# Changing a minibinder against a YecA family protein, residue by residue

The starting design was a 65-residue minibinder that laid two helices against a largely helical surface of its target, a YecA family protein from Pseudomonadota. All structures and binding outcomes described here were computed, not measured.

Target sequence: MNATTSYADVINSIAQTAAQLTLTAQSAFVQNLLRQFVQNLPADWLDNELDSEKPHYQALFDAVNTQTWQTDSIEQALNALDDIMFAMGDSYPHSTSDAILLMLDMLGFYLSLTAMEEKSAVSDGWVILTAEGYLDYYDQLAEDSSENIDDVAHSFDDWLAHPLTQAAFNHINHALELAKNSSR

Starting design: PTFDEQKIKTSNDLYEYFIDQFKALMEELQAQIDESSGEEKVAALKTEYKIVDNQRRRLYIRIKR

The binder's first helix set Leu14, Phe18, Phe22 and Leu25 along a hydrophobic stretch that included the target's Tyr7, Ile11, Val122, Trp126, Ile128 and Leu129. Its second helix and tail faced more acidic ground, where Arg58, Arg62 and Arg65 paired with the target's Asp82, Asp105 and Asp98. Each change was made on the template, meaning the best design so far.

## Arg62Ser

Arg62Ser, late in the second helix, left predicted binding about the same. Arginine had formed salt bridges with the target's Asp105 and Glu132, whereas serine made no lasting contact. The binder also shifted, and its Phe3 traded the target's Ile11 and Asn12 for Tyr7, Ser155 and Phe156. That rearrangement may have offset the loss. The starting design remained the template.

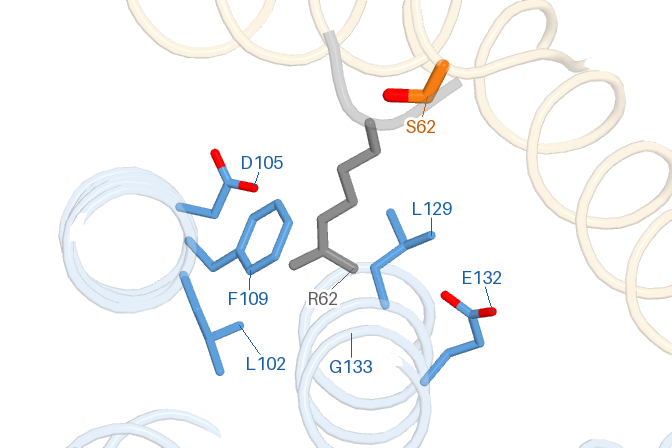
Arg62Ser near the target's Asp105 and Glu132, with the old side chain in gray, the new one in orange and target residues in blue. Dashes in these pictures mark polar contacts in a single prediction; the description keeps to bonds found in a majority of the models.

## Leu25Tyr

With Leu25Tyr, in the first helix, the design was predicted to bind more tightly. Tyrosine rested against the target's Val122, just as leucine had. The new contacts appeared on the binder's other helix, where Glu48 met the target's Ala115 and Ile51 reached its Leu111. The larger ring may therefore have helped by adjusting how the helices sat. This design became the template.

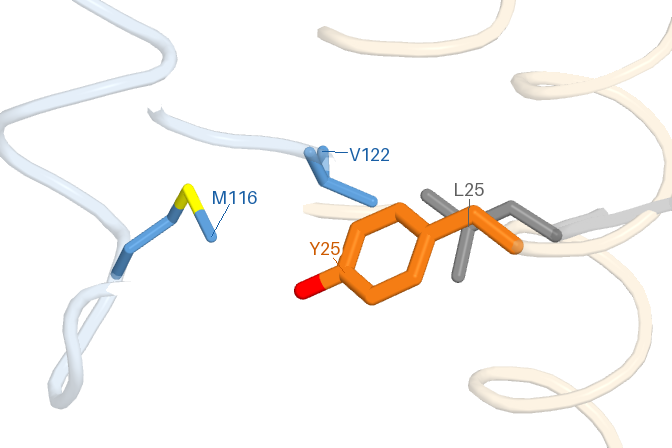
Leu25Tyr beside the target's Met116 and Val122.

## Lys64Asp

Lys64Asp made little difference to the prediction. Neither residue held a contact with the target from this spot at the end of the second helix, which probably explains why reversing the charge was tolerated. Lysine stayed.

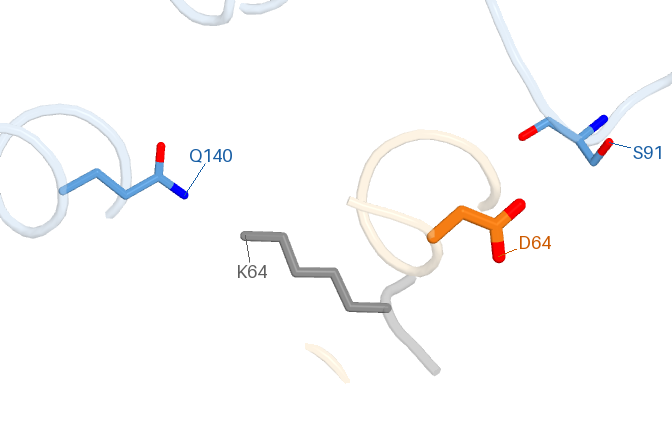
Lys64Asp with the target's Ser91 and Gln140.

## Tyr15Asn

The Tyr15Asn design was predicted to bind about as well as the template. From the first helix, tyrosine had lain against the target's Leu129 and Glu132 and hydrogen-bonded to the latter. Asparagine only grazed Leu129, and the binder's Leu14 lost the target's Tyr7. The contacts do not explain why this cost so little. The change was set aside.

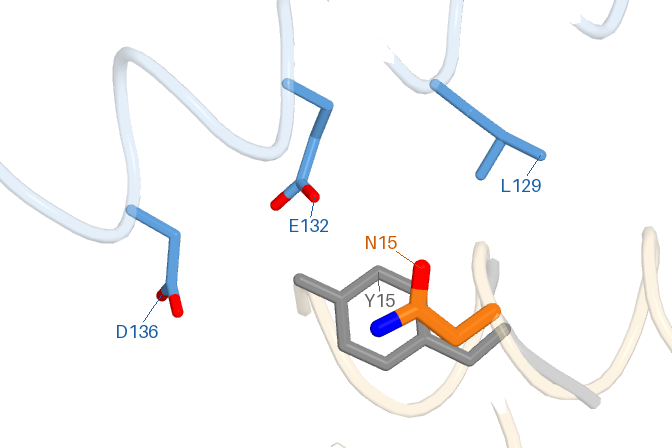
Tyr15Asn near the target's Leu129, Glu132 and Asp136.

## Arg57Tyr

Predicted binding held level with Arg57Tyr, in the second helix. Arginine had leaned on the target's Phe86, and tyrosine covered Met85 as well. However, the binder's Asn54 lost its own contact with Phe86, so packing may simply have been redistributed. The template kept arginine.

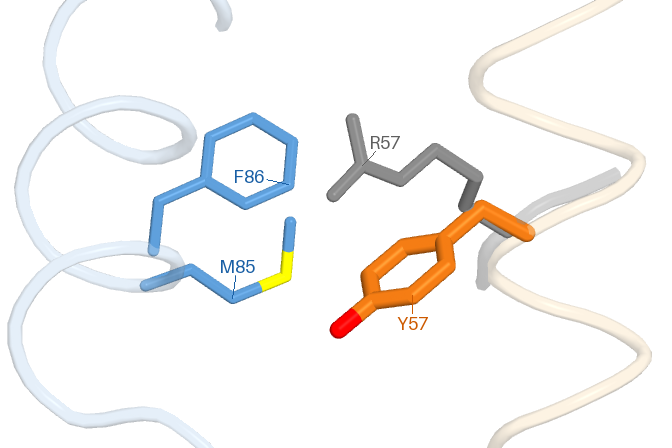
Arg57Tyr beside the target's Met85 and Phe86.

## Tyr15Asp

Tyr15Asp produced no clear change in predicted binding. It replaced the ring's packing and hydrogen bond with a negative charge near the target's Glu132, normally an unfavorable pairing, and the binder's Leu14 again lost the target's Tyr7. The binder's Ser11 moved its hydrogen bond from the target's Glu132 to Asp136, perhaps a sign that this polar patch could adapt. Tyrosine was retained.

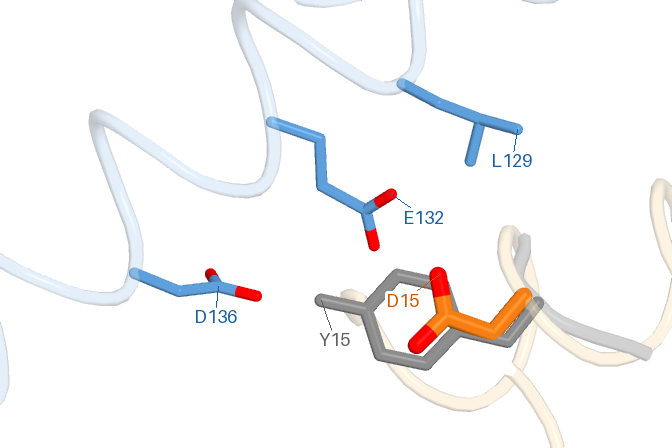
Tyr15Asp with the target's Leu129, Glu132 and Asp136.

## Pro1Phe

Pro1Phe gave a design predicted to bind more weakly. Proline, at the tip of the binder's opening loop, had only brushed the target's Asn12 and Ala15. Phenylalanine lay against the target's Ala121, Asp124 and Ile128 instead. Added packing does not account for the decline, though covering an acidic side chain with a nonpolar ring could carry a cost. The change was dropped.

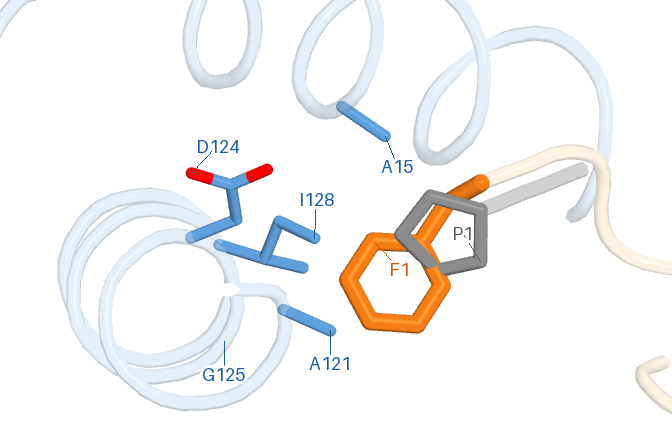
Pro1Phe among the target's Ala15, Ala121, Asp124 and Ile128.

## Ile51Leu

After Ile51Leu, in the second helix, the binder was predicted to bind more tightly. Isoleucine had touched the target's Leu111 and Ser112, while leucine kept only Leu111. Elsewhere, the binder's Tyr25 gained the target's Met116 and Trp126, and its Thr47 met the target's Glu75, although the binder's Glu48 and Gln55 lost packing against Ala115 and Gly108, respectively.

Leucine is the same size as isoleucine but branches farther from the backbone and generally suits helices better. That shape may have let neighboring residues settle against the target. This design, which also carried Tyr25, became the template.

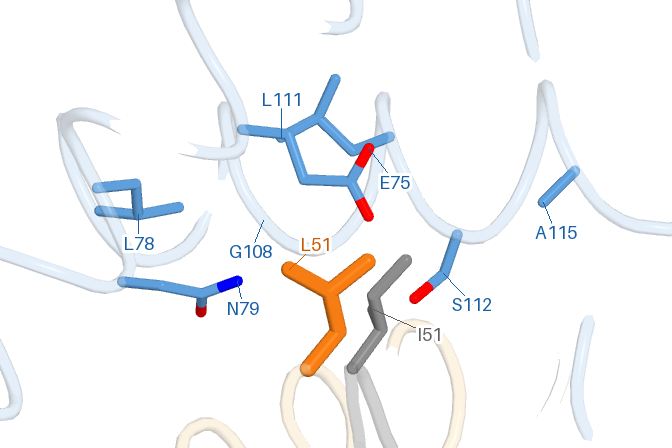
Ile51Leu near the target's Leu78, Leu111 and Ser112.

## Ser11His

The prediction scarcely moved with Ser11His, at the start of the first helix. Histidine preserved serine's hydrogen bond to the target's Glu132 and added packing there and on Asp136. The binder's Gln55 regained some packing while its Tyr15 and Thr47 lost some, suggesting an even trade. Serine stayed.

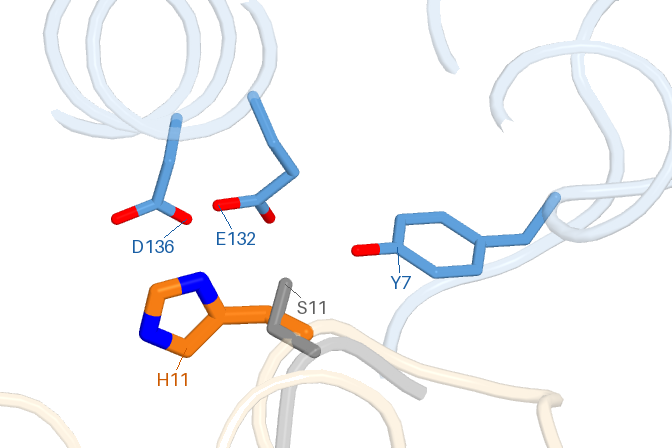
Ser11His with the target's Tyr7, Glu132 and Asp136.

## Glu48Asp

Glu48Asp was essentially neutral for predicted binding. Glutamate, in the second helix, had only skimmed the target's Met116, and the shorter aspartate sat near the like-charged Glu75 of the target. There was little contact to lose, and any repulsion was apparently mild. The template was unchanged.

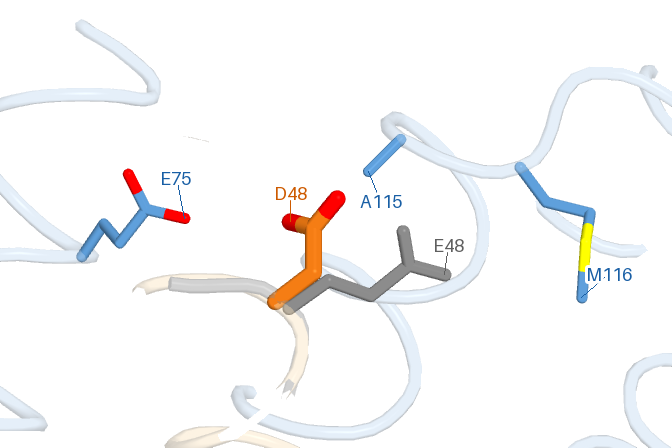
Glu48Asp near the target's Glu75, Ala115 and Met116.

## Lys50Asn

With Lys50Asn, predicted affinity stayed close to the template's. Lysine had reached from the second helix to lie along the target's Asn79 and form a salt bridge with Asp83. Asparagine sustained neither contact. Salt bridges exposed to water often contribute little, which may have been the case here. Lysine was kept.

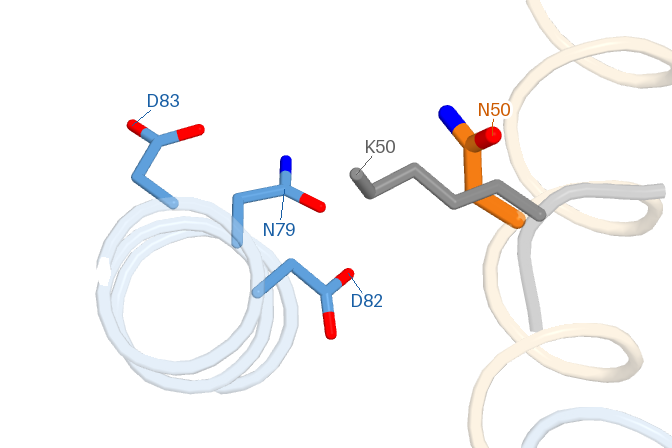
Lys50Asn with the target's Asn79, Asp82 and Asp83.

## Tyr25Leu

Restoring the original residue through Tyr25Leu left predicted binding roughly where it was. Tyrosine had spanned the target's Met116, Val122 and Trp126. Leucine touched only Trp126, while the binder's Glu48 regained the target's Ala115. Tyrosine's earlier advantage thus seemed to depend on context, fading once the binder had Leu51. Tyr25 remained in the template.

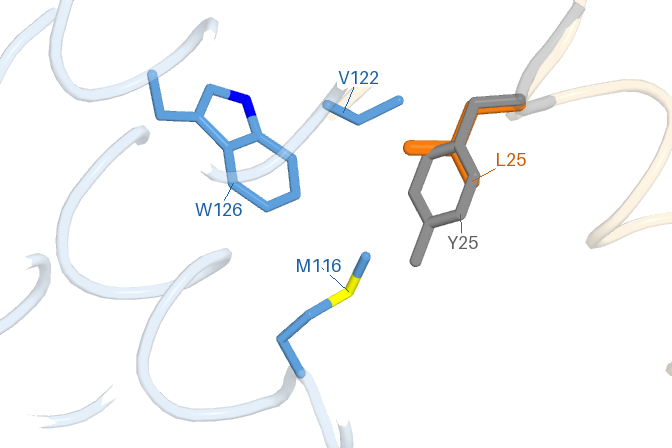
Tyr25Leu beside the target's Met116, Val122 and Trp126.

## Lys41Gly

Lys41Gly had no appreciable effect on the prediction. Neither residue engaged the target consistently from this part of the second helix. Glycine can destabilize a helix, but no such penalty was evident. The change was not carried forward.

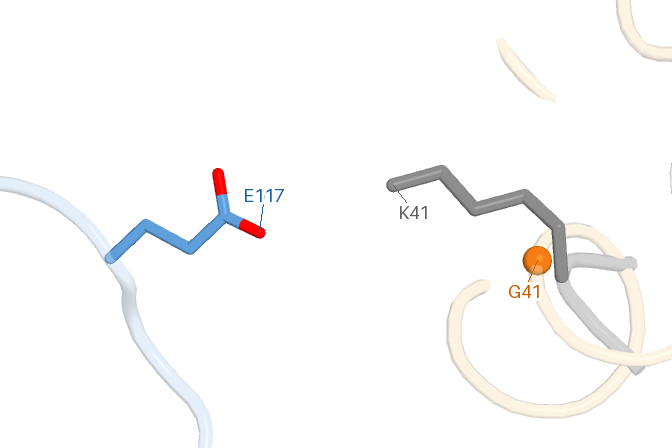
Lys41Gly with the target's Glu117.

## Tyr15Arg

The design carrying Tyr15Arg was expected to bind much like the template. Arginine exchanged tyrosine's contacts with the target's Leu129 and Glu132 for a salt bridge to Asp136. The binder's Arg62 gained a hydrogen bond to the target's Leu101 backbone, while the binder's Leu14 and Arg58 lost some packing. Position 15 appeared to tolerate very different chemistry, and tyrosine stayed.

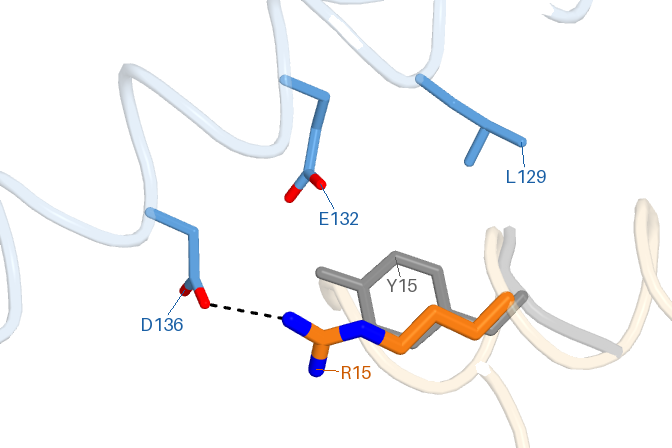
Tyr15Arg near the target's Leu129, Glu132 and Asp136.

## Asn54Ile

With Asn54Ile, in the second helix, the design was predicted to bind more weakly. Asparagine had hydrogen-bonded to the target's Asp82. Isoleucine pressed against that residue and Asn79 but could offer neither a polar partner, a likely source of the penalty. Packing also changed elsewhere: the binder's Glu48, Val52 and Gln55 gained contacts, while its Tyr25 lost the target's Met116 and Trp126 and its Thr47 lost Glu75. The template kept asparagine.

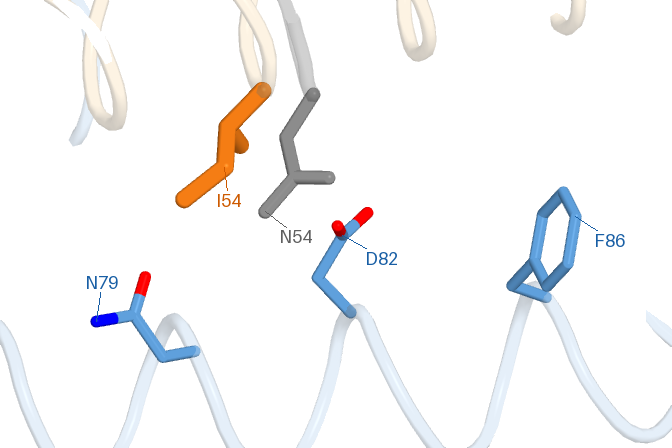
Asn54Ile beside the target's Asn79, Asp82 and Phe86.

## Arg62Lys

Predicted binding was much the same after Arg62Lys. Lysine preserved both the positive charge and the salt bridge to the target's Asp105. Since serine had also been tolerated on the starting design, that bridge may not have been essential. Arginine stayed.

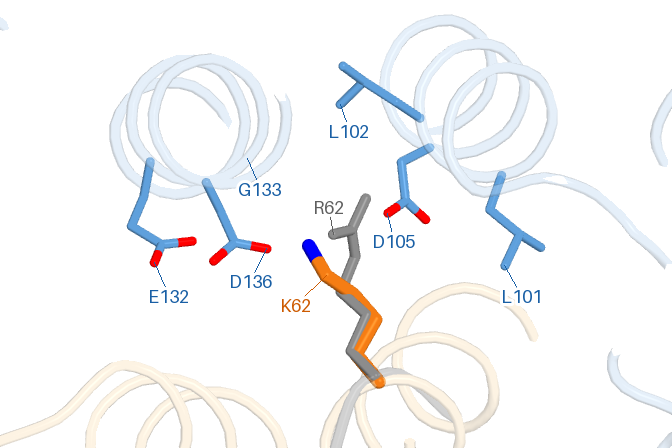
Arg62Lys with the target's Leu101, Asp105 and Glu132.

## Thr2Ser

Thr2Ser brought no real shift in the prediction. Both residues made only glancing contact with the target's Asn12 from the opening loop, so threonine's extra methyl group probably mattered little. The change was not adopted.

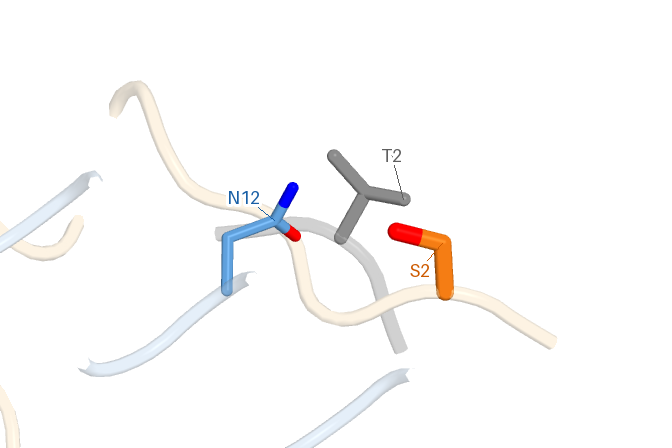
Thr2Ser near the target's Asn12.

## The final design

The best design combined Leu25Tyr and Ile51Leu. It was predicted to bind far more tightly than the starting design, and its interface was modelled with confidence.

Final sequence: PTFDEQKIKTSNDLYEYFIDQFKAYMEELQAQIDESSGEEKVAALKTEYKLVDNQRRRLYIRIKR

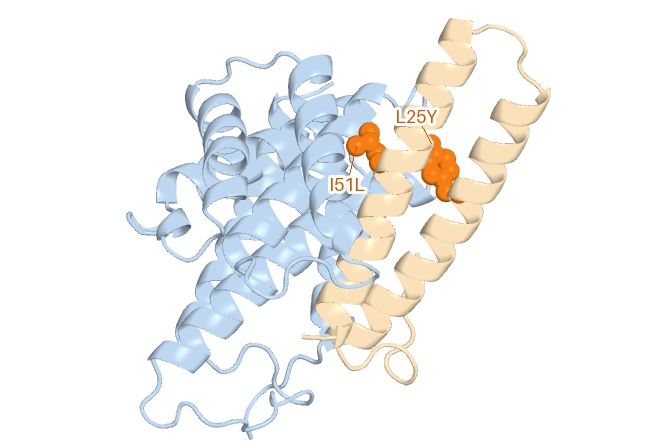
The final complex, with the target in pale blue, the binder in pale orange and the side chains from Leu25Tyr and Ile51Leu as orange spheres.

## What this target wants from a binder

The predictions favored well-fitted hydrophobic packing: leucine at binder position 51 against the target's Leu111, and tyrosine at 25 against its Met116, Val122 and Trp126. With Leu51 present, leucine served about equally at 25. The binder's Phe3, Leu14, Phe18, Phe22 and Leu59 supplied much of the remaining nonpolar contact, though none was varied.

Facing the target's Asp82, the predictions favored hydrogen-bonding asparagine over isoleucine at position 54. The binder's Gln55 added hydrogen bonds, and its Arg58 and Arg65 paired with target aspartates, but these too went untested. Binder positions 11, 15, 50, 57 and 62 touched the target yet accepted other side chains.

The changes to avoid, by these predictions, were a nonpolar replacement at 54 and a bulky aromatic at position 1. Both put hydrophobic groups against a target aspartate, and both were predicted to weaken binding despite making new contacts.